Target, an archaeal PRC-barrel domain-containing protein: MVKYAIARQLAGKRIITTDGEELGRIVDLYINDVNGKIERVLIEPNPDSSLAERAEKEGAGLITLPYSSVLDVKDVMVVDRRELATA

Starting design, a 91-residue minibinder: QRRLRRIRALEKKKVSSAEELIAELEKLVESADSDGLAVEYEIENLDESIADEIDDAAAAIMERHPDKSGVLDVDIEENRVIQYAGLEENQ

Predicted structure:
Amino acid sequence: MVKYAIARQLAGKRIITTDGEELGRIVDLYINDVNGKIERVLIEPNPDSSLAERAEKEGAGLITLPYSSVLDVKDVMVVDRRELATA
Amino acid sequence: QRRLRRIRALEKKKVSSAEELIAELEKLVESADSDGLAVEYEIENLDESIADEIDDAAAAIMERHPDKSGVLDVDIEENRVIQYAGLEENQ
């Protein structure tokens, strides 16, 4: 799980699943402004990804995932395939 | 447009410079514990150069506090910086 994030540096990072599928790119974070925890990530989906089609929709062609599904952030953001919202 | 936030009073502070803000950010990170903290800073004349300076300083703060977690959100259009800080949740 990402421990300290700089929102402007995360923008545009590619999001890859644990099995290598590119879901899209991060565009924003939803944060609990009481305790500082990141609750969700807002994603511009990869149109070629069928897994991205299964994620929760956020409007304007965007999807969202719980931040708990993010396992690691390096050059890319890695999410757990099993944590996608619905099938 | 779409935001997932809880409605709570945020502590708000006004700072007059990037230097003042960076000092405040490190103090906030140092003081954060398992309950977490969120502080909103208003800073006038925020531009991309100043925002880059703040981002760089936050990365350095992160390196000095590996036991902490949080998010720095710099919004140039709103002249606003929000620092969310707490302890790292590990597993």
């Amino acid at each position: 799980m990402v421990k300290y994030a700089i929102a402007r540096q995360l923008a545009g990072k590619r999001i890859i699943t644990t099995d290598g599928e590119e879901l899209g790119r991060i565009v924003d974070l939803y944060i609990n402004d009481v305790n500082g925890k990141i609750e969700r990530v807002l994603i511009e989906p990869n149109p070629d990804s069928s897994l991205a089609e299964r994620a929760e929709k956020e409007g304007a062609g965007l999807i969202t995932l719980p931040y708990s599904s993010v396992l690691d952030v390096k050059d890319v953001m890695v999410v757990d395939r099993r944590e996608l919202a619905t099938a | 447009q779409r935001r997932l936030r809880r409605i709570r009073a945020l502590e708000k502070k006004k700072v007059s410079s990037a230097e003042e803000l960076i000092a405040e950010l490190e103090k906030l990170v140092e003081s954060a514990d398992s309950d977490g903290l969120a502080v909103e800073y208003e800073i006038e004349n925020l531009d991309e150069s100043i925002a880059d300076e703040i981002d760089d300083a936050a990365a350095a703060i992160m390196e000095r506090h590996p036991d902490k977690s949080g998010v720095l959100d710099v919004d140039i259009e709103e002249n606003r910086v929000i620092q969310y800080a707490g302890l790292e949740e590990n597993q």

The site spans the target's strand Y4–I6, the helical A7–Q9, the strand V27–I31 and the loop N32–I38. At the start, the binder's strand 3 pairs with the target backbone through G70 and L72. Its helix 2 covers target Y4 and I6, with D52 and D55 forming salt bridges to target R8.

Every structure and binding effect described here is computed rather than measured. Each round makes changes to the template, the best design so far, and is compared with it.

## Round 1: R3I and E88L

Predicted engagement of the target by the R3I/E88L variant is about unchanged. Binder position 3, in the N-terminal loop, makes no steady contact as either residue. In the C-terminal loop, L88 rests against target K3 as E88 did, suggesting that this contact needs no acid. The template stays.

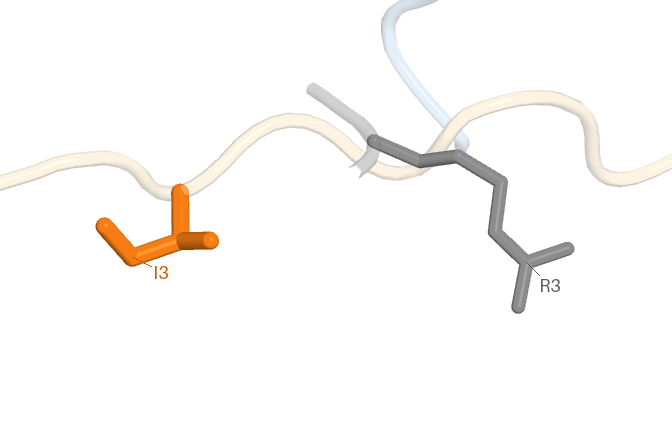
R3I with the old binder laid onto the new pose and no target residue near enough to draw; close-ups show old side chains in gray, new ones in orange and target residues in blue. In every panel, a dashed line is a polar contact in that particular model; the text counts only contacts that most of the models share.

## Round 2: L4V, R6L and D55Y

The predicted effect of L4V, R6L and D55Y on binding is negative. The variant has no reliable pose, so its contacts are unknown. Binder L4 and R6 only graze the target in the template, whereas D55 pairs with target R8. Tyrosine cannot supply that charge, a plausible but unisolated cause. The changes are dropped.

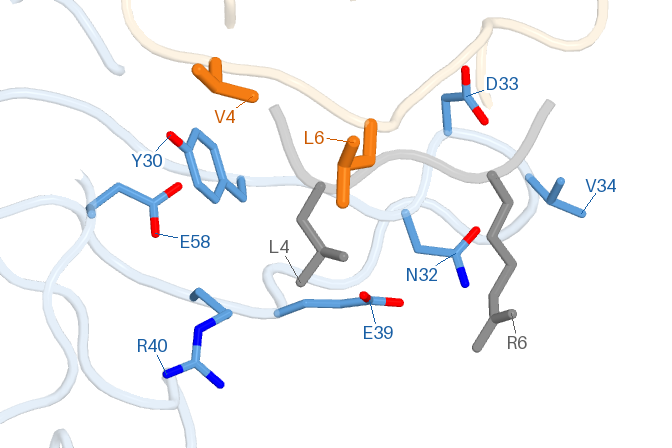
L4V and R6L laid onto the template's pose, near target Y30, D33, V34 and E39.

## Round 3: G36A, D55E and S69Q

Together, G36A, D55E and S69Q are predicted to help binding. The pose shifts, and the binder's loop residue 36, once only brushing the target, now bonds backbone to backbone with target V34 and packs against N35. The longer E55 keeps target I6 and R8 and adds a hydrogen bond to Q9.

On strand 3, Q69 reaches beyond target K3 to G36, K37 and the backbone of N35, while binder A51 loses its hydrogen bond to target R8. All three changes add contacts, so none can take sole credit. This variant becomes the template.

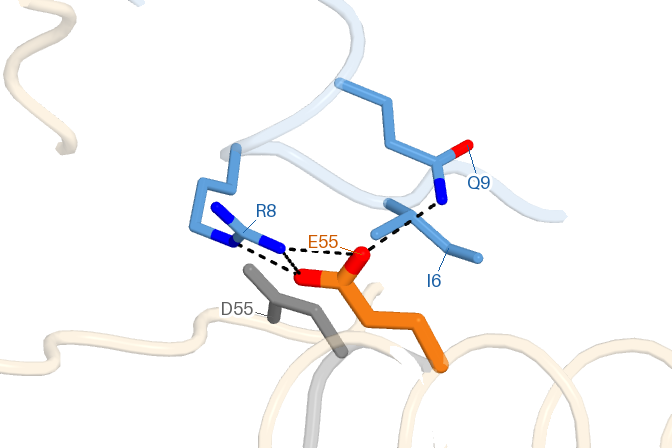
D55E beside target I6, R8 and Q9.

## Round 4: Q69P and L72I

All told, the Q69P/L72I variant is expected to bind the target more weakly, and no dependable pose emerges. Both changes fall in strand 3, where Q69 reaches the target loop and L72 pairs with target A5 and A7. Proline lacks a backbone NH and isoleucine branches close to the backbone, so either might disturb the pairing. Neither is kept.

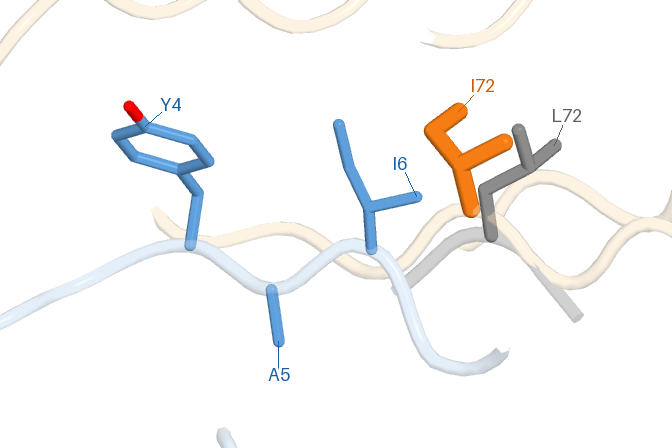
L72I beside target Y4, A5 and I6.

## Round 5: R2L and Q83W

Modelled engagement by the R2L/Q83W variant wanes. Binder R2 hydrogen-bonds to the backbone of target A7, whereas L2 packs among A7, A11, I26 and D28. On strand 4, W83 replaces a hydrogen bond to target Y4 with packing.

The pose shifts, gaining contacts at binder D73 and L87 but losing packing at A36, V71 and L72. The new contacts apparently do not repay the losses, and the template stands.

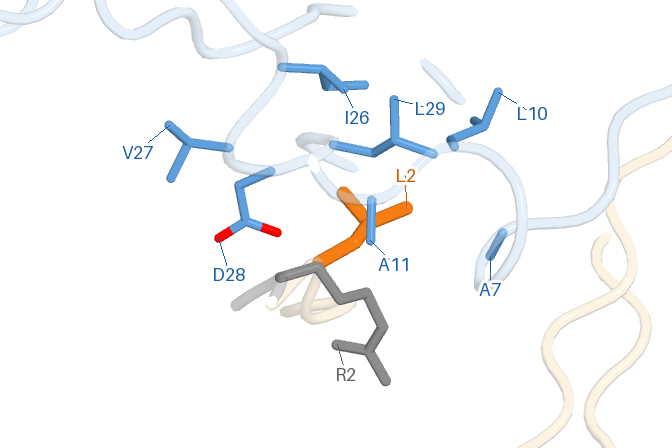
R2L among target A7, A11, I26 and D28.

## Round 6: E48D and E55K

The computed effect of E48D and E55K is strongly negative, with no trustworthy pose. In helix 2, E48 hardly reaches target R8, but E55 forms a salt bridge with it. Lysine would put like charges together, making E55K the likelier culprit. Both are discarded.

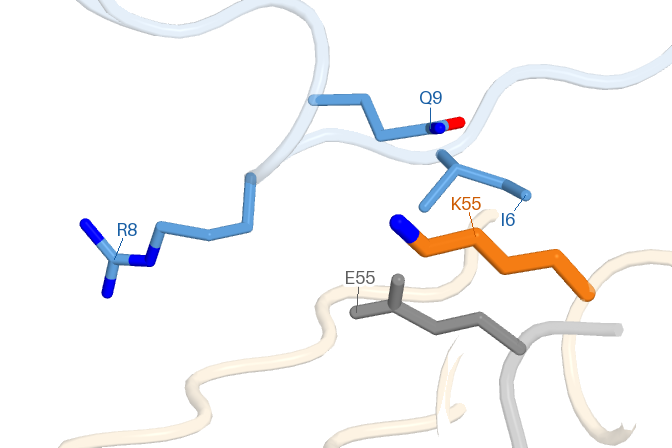
E55K facing target I6, R8 and Q9.

## Round 7: R2Y and A59H

The R2Y and A59H changes are predicted to be roughly neutral for binding. Binder position 2 leaves target A7 and R8 to pack against I31. In helix 2, H59 rests on target I6, which alanine scarcely touches, and E55 gains packing against target Q9. These exchanges may simply balance, and the template stays.

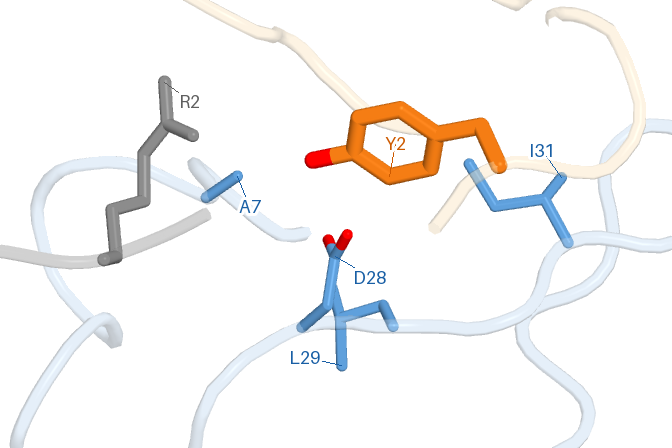
R2Y with the old binder laid onto the new pose, near target A7, D28, L29 and I31.

## Round 8: Y84L

The Y84L variant is predicted to bind the target more strongly. On strand 4, tyrosine packs against target I31, while the smaller leucine lies against target G36. Binder G70 gains a backbone hydrogen bond to that glycine, and L72 gains packing on target Y4. Removing bulk may let strand 3 settle closer.

This single change earns the credit and enters the template. In the new template's model, the binder's N-terminal loop runs along target D28–D33.

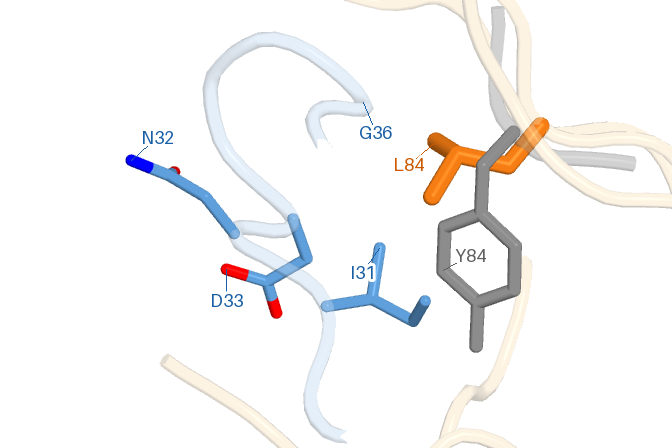
Y84L beside target I31, N32, D33 and G36.

## Round 9: R2E and L4E

Predicted engagement by the R2E/L4E variant falls off. Binder R2 and L4 pair with the backbone of target I31 and L29, respectively. With glutamates, both pairings vanish: E2 just skims target V27, and E4 makes a backbone hydrogen bond to D28.

Binder R3 and R5 lose their contacts with target D28, and G70 its bond to target G36. Acids probably suit this stretch poorly because it already carries D28 and D33. The variant is set aside.

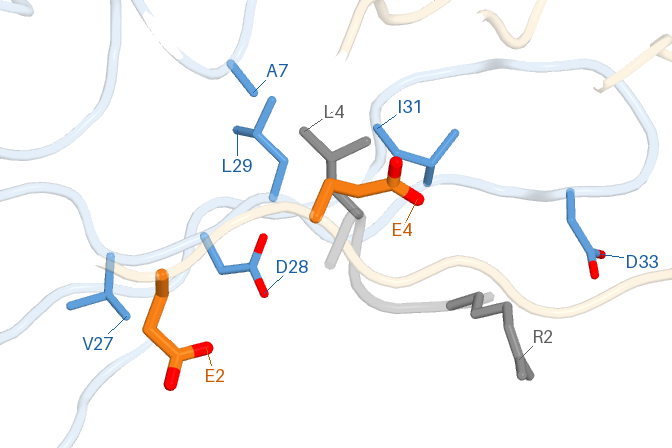
L4E and R2E near target A7, D28, L29, I31 and D33.

## Round 10: Q1S and R2N

The expected effect of Q1S and R2N on binding is about neutral. Binder position 1 trades packing on target Y30 for a hydrogen bond to E39. N2 preserves the backbone pairing with target I31 and hydrogen-bonds to D33. Lost packing at binder R5 and L72 may offset these bonds. The template is unchanged.

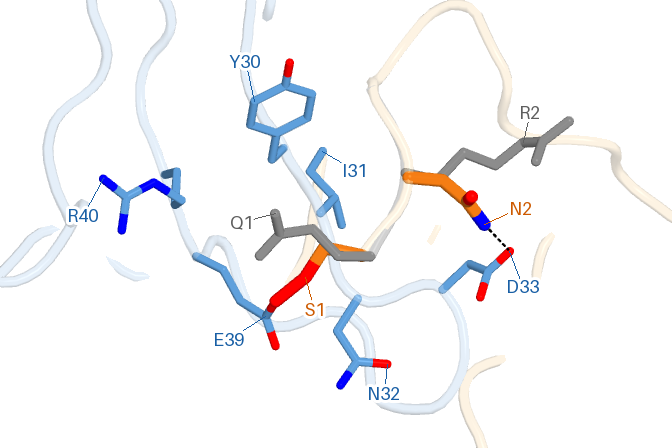
R2N and Q1S near target Y30, I31, D33 and E39.

## Round 11: R5Q and E55Q

In the prediction, R5Q and E55Q hurt binding badly. Binder Q5 still packs against target D28, though without arginine's complementary charge. Q55 retains target I6 and hydrogen-bonds to R8, but loses the salt bridge and the contact with Q9. Binder R2, G70 and I76 also shed contacts.

Glutamine is nearly glutamate's shape, which points to charge, although R5Q may share the blame. Neither is carried forward.

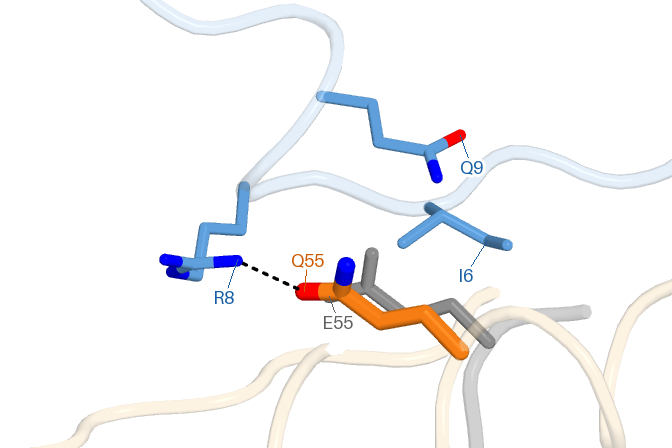
E55Q beside target I6, R8 and Q9.

## Round 12: D35N, L72R and E89D

Overall, the D35N/L72R/E89D variant is predicted to bind far more weakly, and its pose cannot be settled. The binder's loop residues D35 and E89 make little or no contact in the template, but L72 packs against target Y4 and I6. A charge in that hydrophobic spot is the most plausible cause. The template holds.

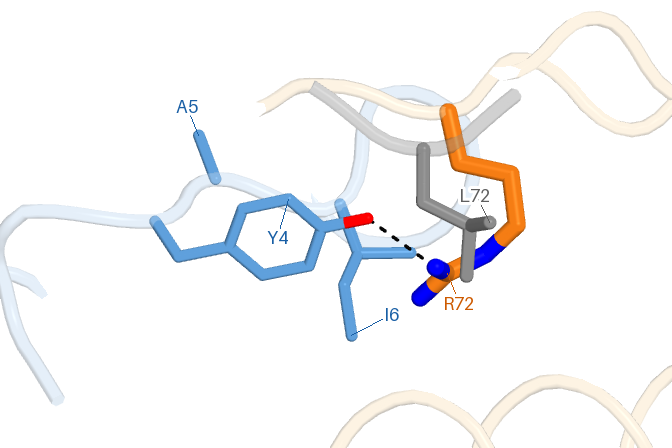
L72R against target Y4, A5 and I6.

## Round 13: R2Y and E55S

Computed engagement by the R2Y/E55S variant weakens. Binder Y2 loses the pairing with target I31 and only brushes Y30. The short S55 keeps target I6 but reaches neither R8 nor Q9, and binder A51 replaces I76 in packing on target R8.

R2Y was tolerated in round 7, though on another template and with another partner. Suspicion leans toward the lost acid, and both changes are dropped.

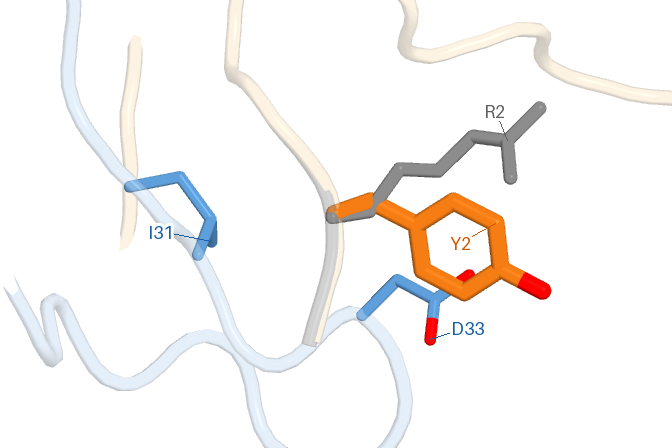
R2Y near target I31 and D33.

## Round 14: Q1S and D35R

The predicted effect of Q1S and D35R is positive. Binder S1 again exchanges target Y30 for a hydrogen bond to E39, while R35 grazes target V34 just as aspartate did. Binder R2 and L4 each lose some packing.

The contacts do not explain the gain. Q1S brought none alongside R2N, so a more favorable charge near target D33 is one possibility. Both changes join the template.

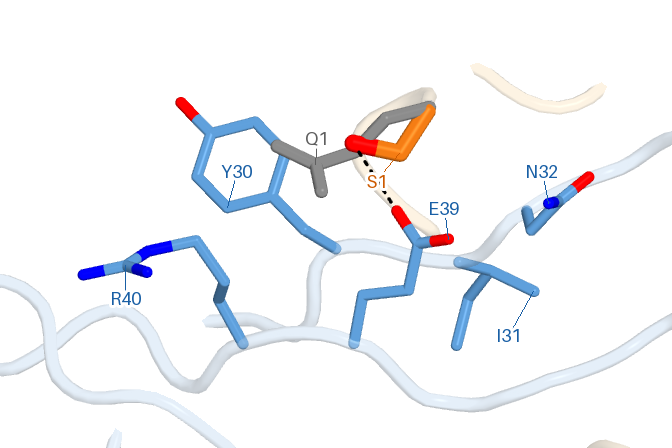
Q1S near target Y30, N32, E39 and R40.

## Round 15: R2V and V71A

R2V and V71A together are expected to help binding. Binder V2 keeps the backbone pairing with target I31 and packs against D33 in place of a salt bridge. On strand 3, A71 retains target I31 but gives up A5. Binder R3 gains packing on target L42 and L4 on A7, while V74 loses target R8.

Valine's preference for extended backbones may steady the N-terminal pairing, though the two changes are not separated. This variant is the new template.

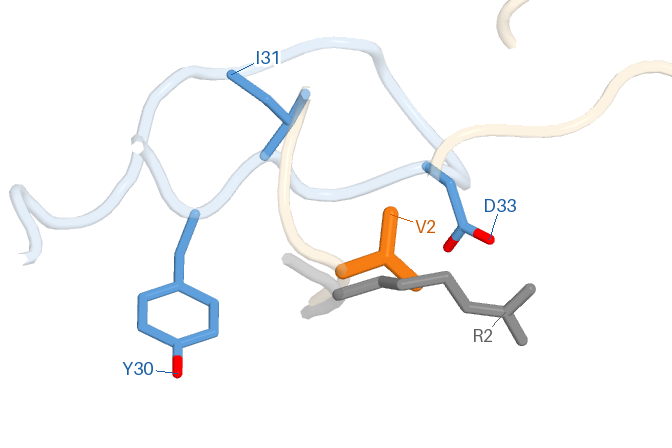
R2V beside target Y30, I31 and D33.

## Round 16: R3S, R5A and A71N

All told, the R3S/R5A/A71N variant is predicted to bind much more weakly, with no credible pose. In the template, binder R3 lies across target D28, Y30 and L42, and R5 also contacts D28. Shortening both removes packing and positive charge, while N71 would bring a polar group to target I31. Any of these could contribute, and none is kept.

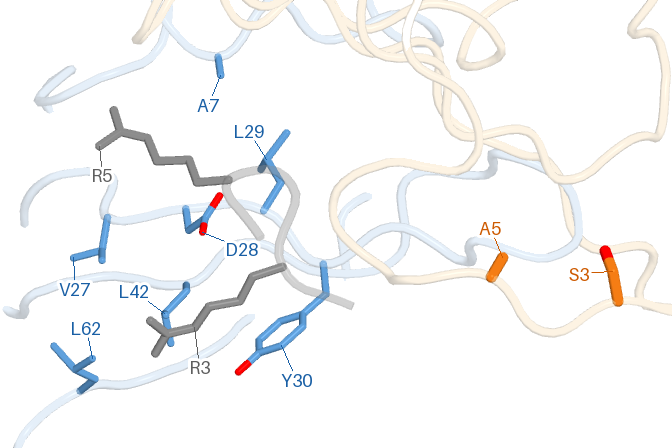
R3S and R5A laid onto the template's pose, near target D28, Y30 and L42.

## What this target wants

The best design comes from round 15. It carries Q1S, R2V, D35R, G36A, D55E, S69Q, V71A and Y84L, has a confidently modelled interface, and is predicted to bind far better than the start.

Final design: SVRLRRIRALEKKKVSSAEELIAELEKLVESADSRALAVEYEIENLDESIADEIEDAAAAIMERHPDKQGALDVDIEENRVIQLAGLEENQ

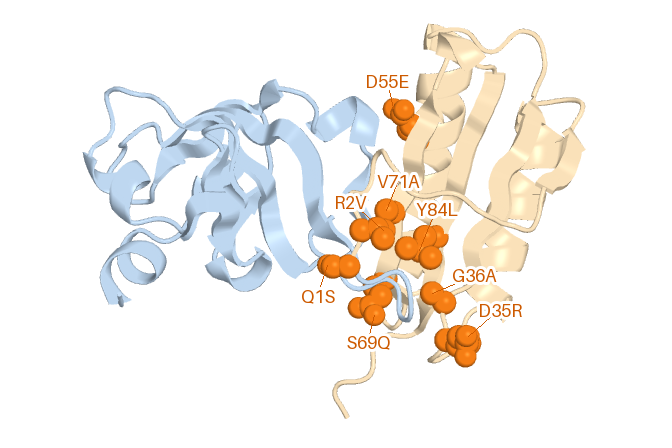
The final complex, with the target in pale blue, the binder in pale orange and side chains that differ from the start as orange spheres.

The predictions favor backbone pairing at two places: binder G70 and L72 with target K3, A5, A7 and G36, and binder V2 and L4 with target I31 and L29. Around these, they favor leucine at binder 72 against target Y4 and I6, a small nonpolar residue at 71 against I31, and leucine over tyrosine at 84, the only change tested alone. Binder A36 and Q69 hold the target's loop around N35.

The favored charges complement the target, with binder D52 and E55 facing target R8, and binder R3 and R5 near target D28. Every variant lacking an acid at 55 fares worse, although each carries other changes too. With the same caveat, the predictions argue against acids at binder 2 and 4, trimming arginines 3 and 5, proline at 69, and polar or charged side chains at 71 and 72.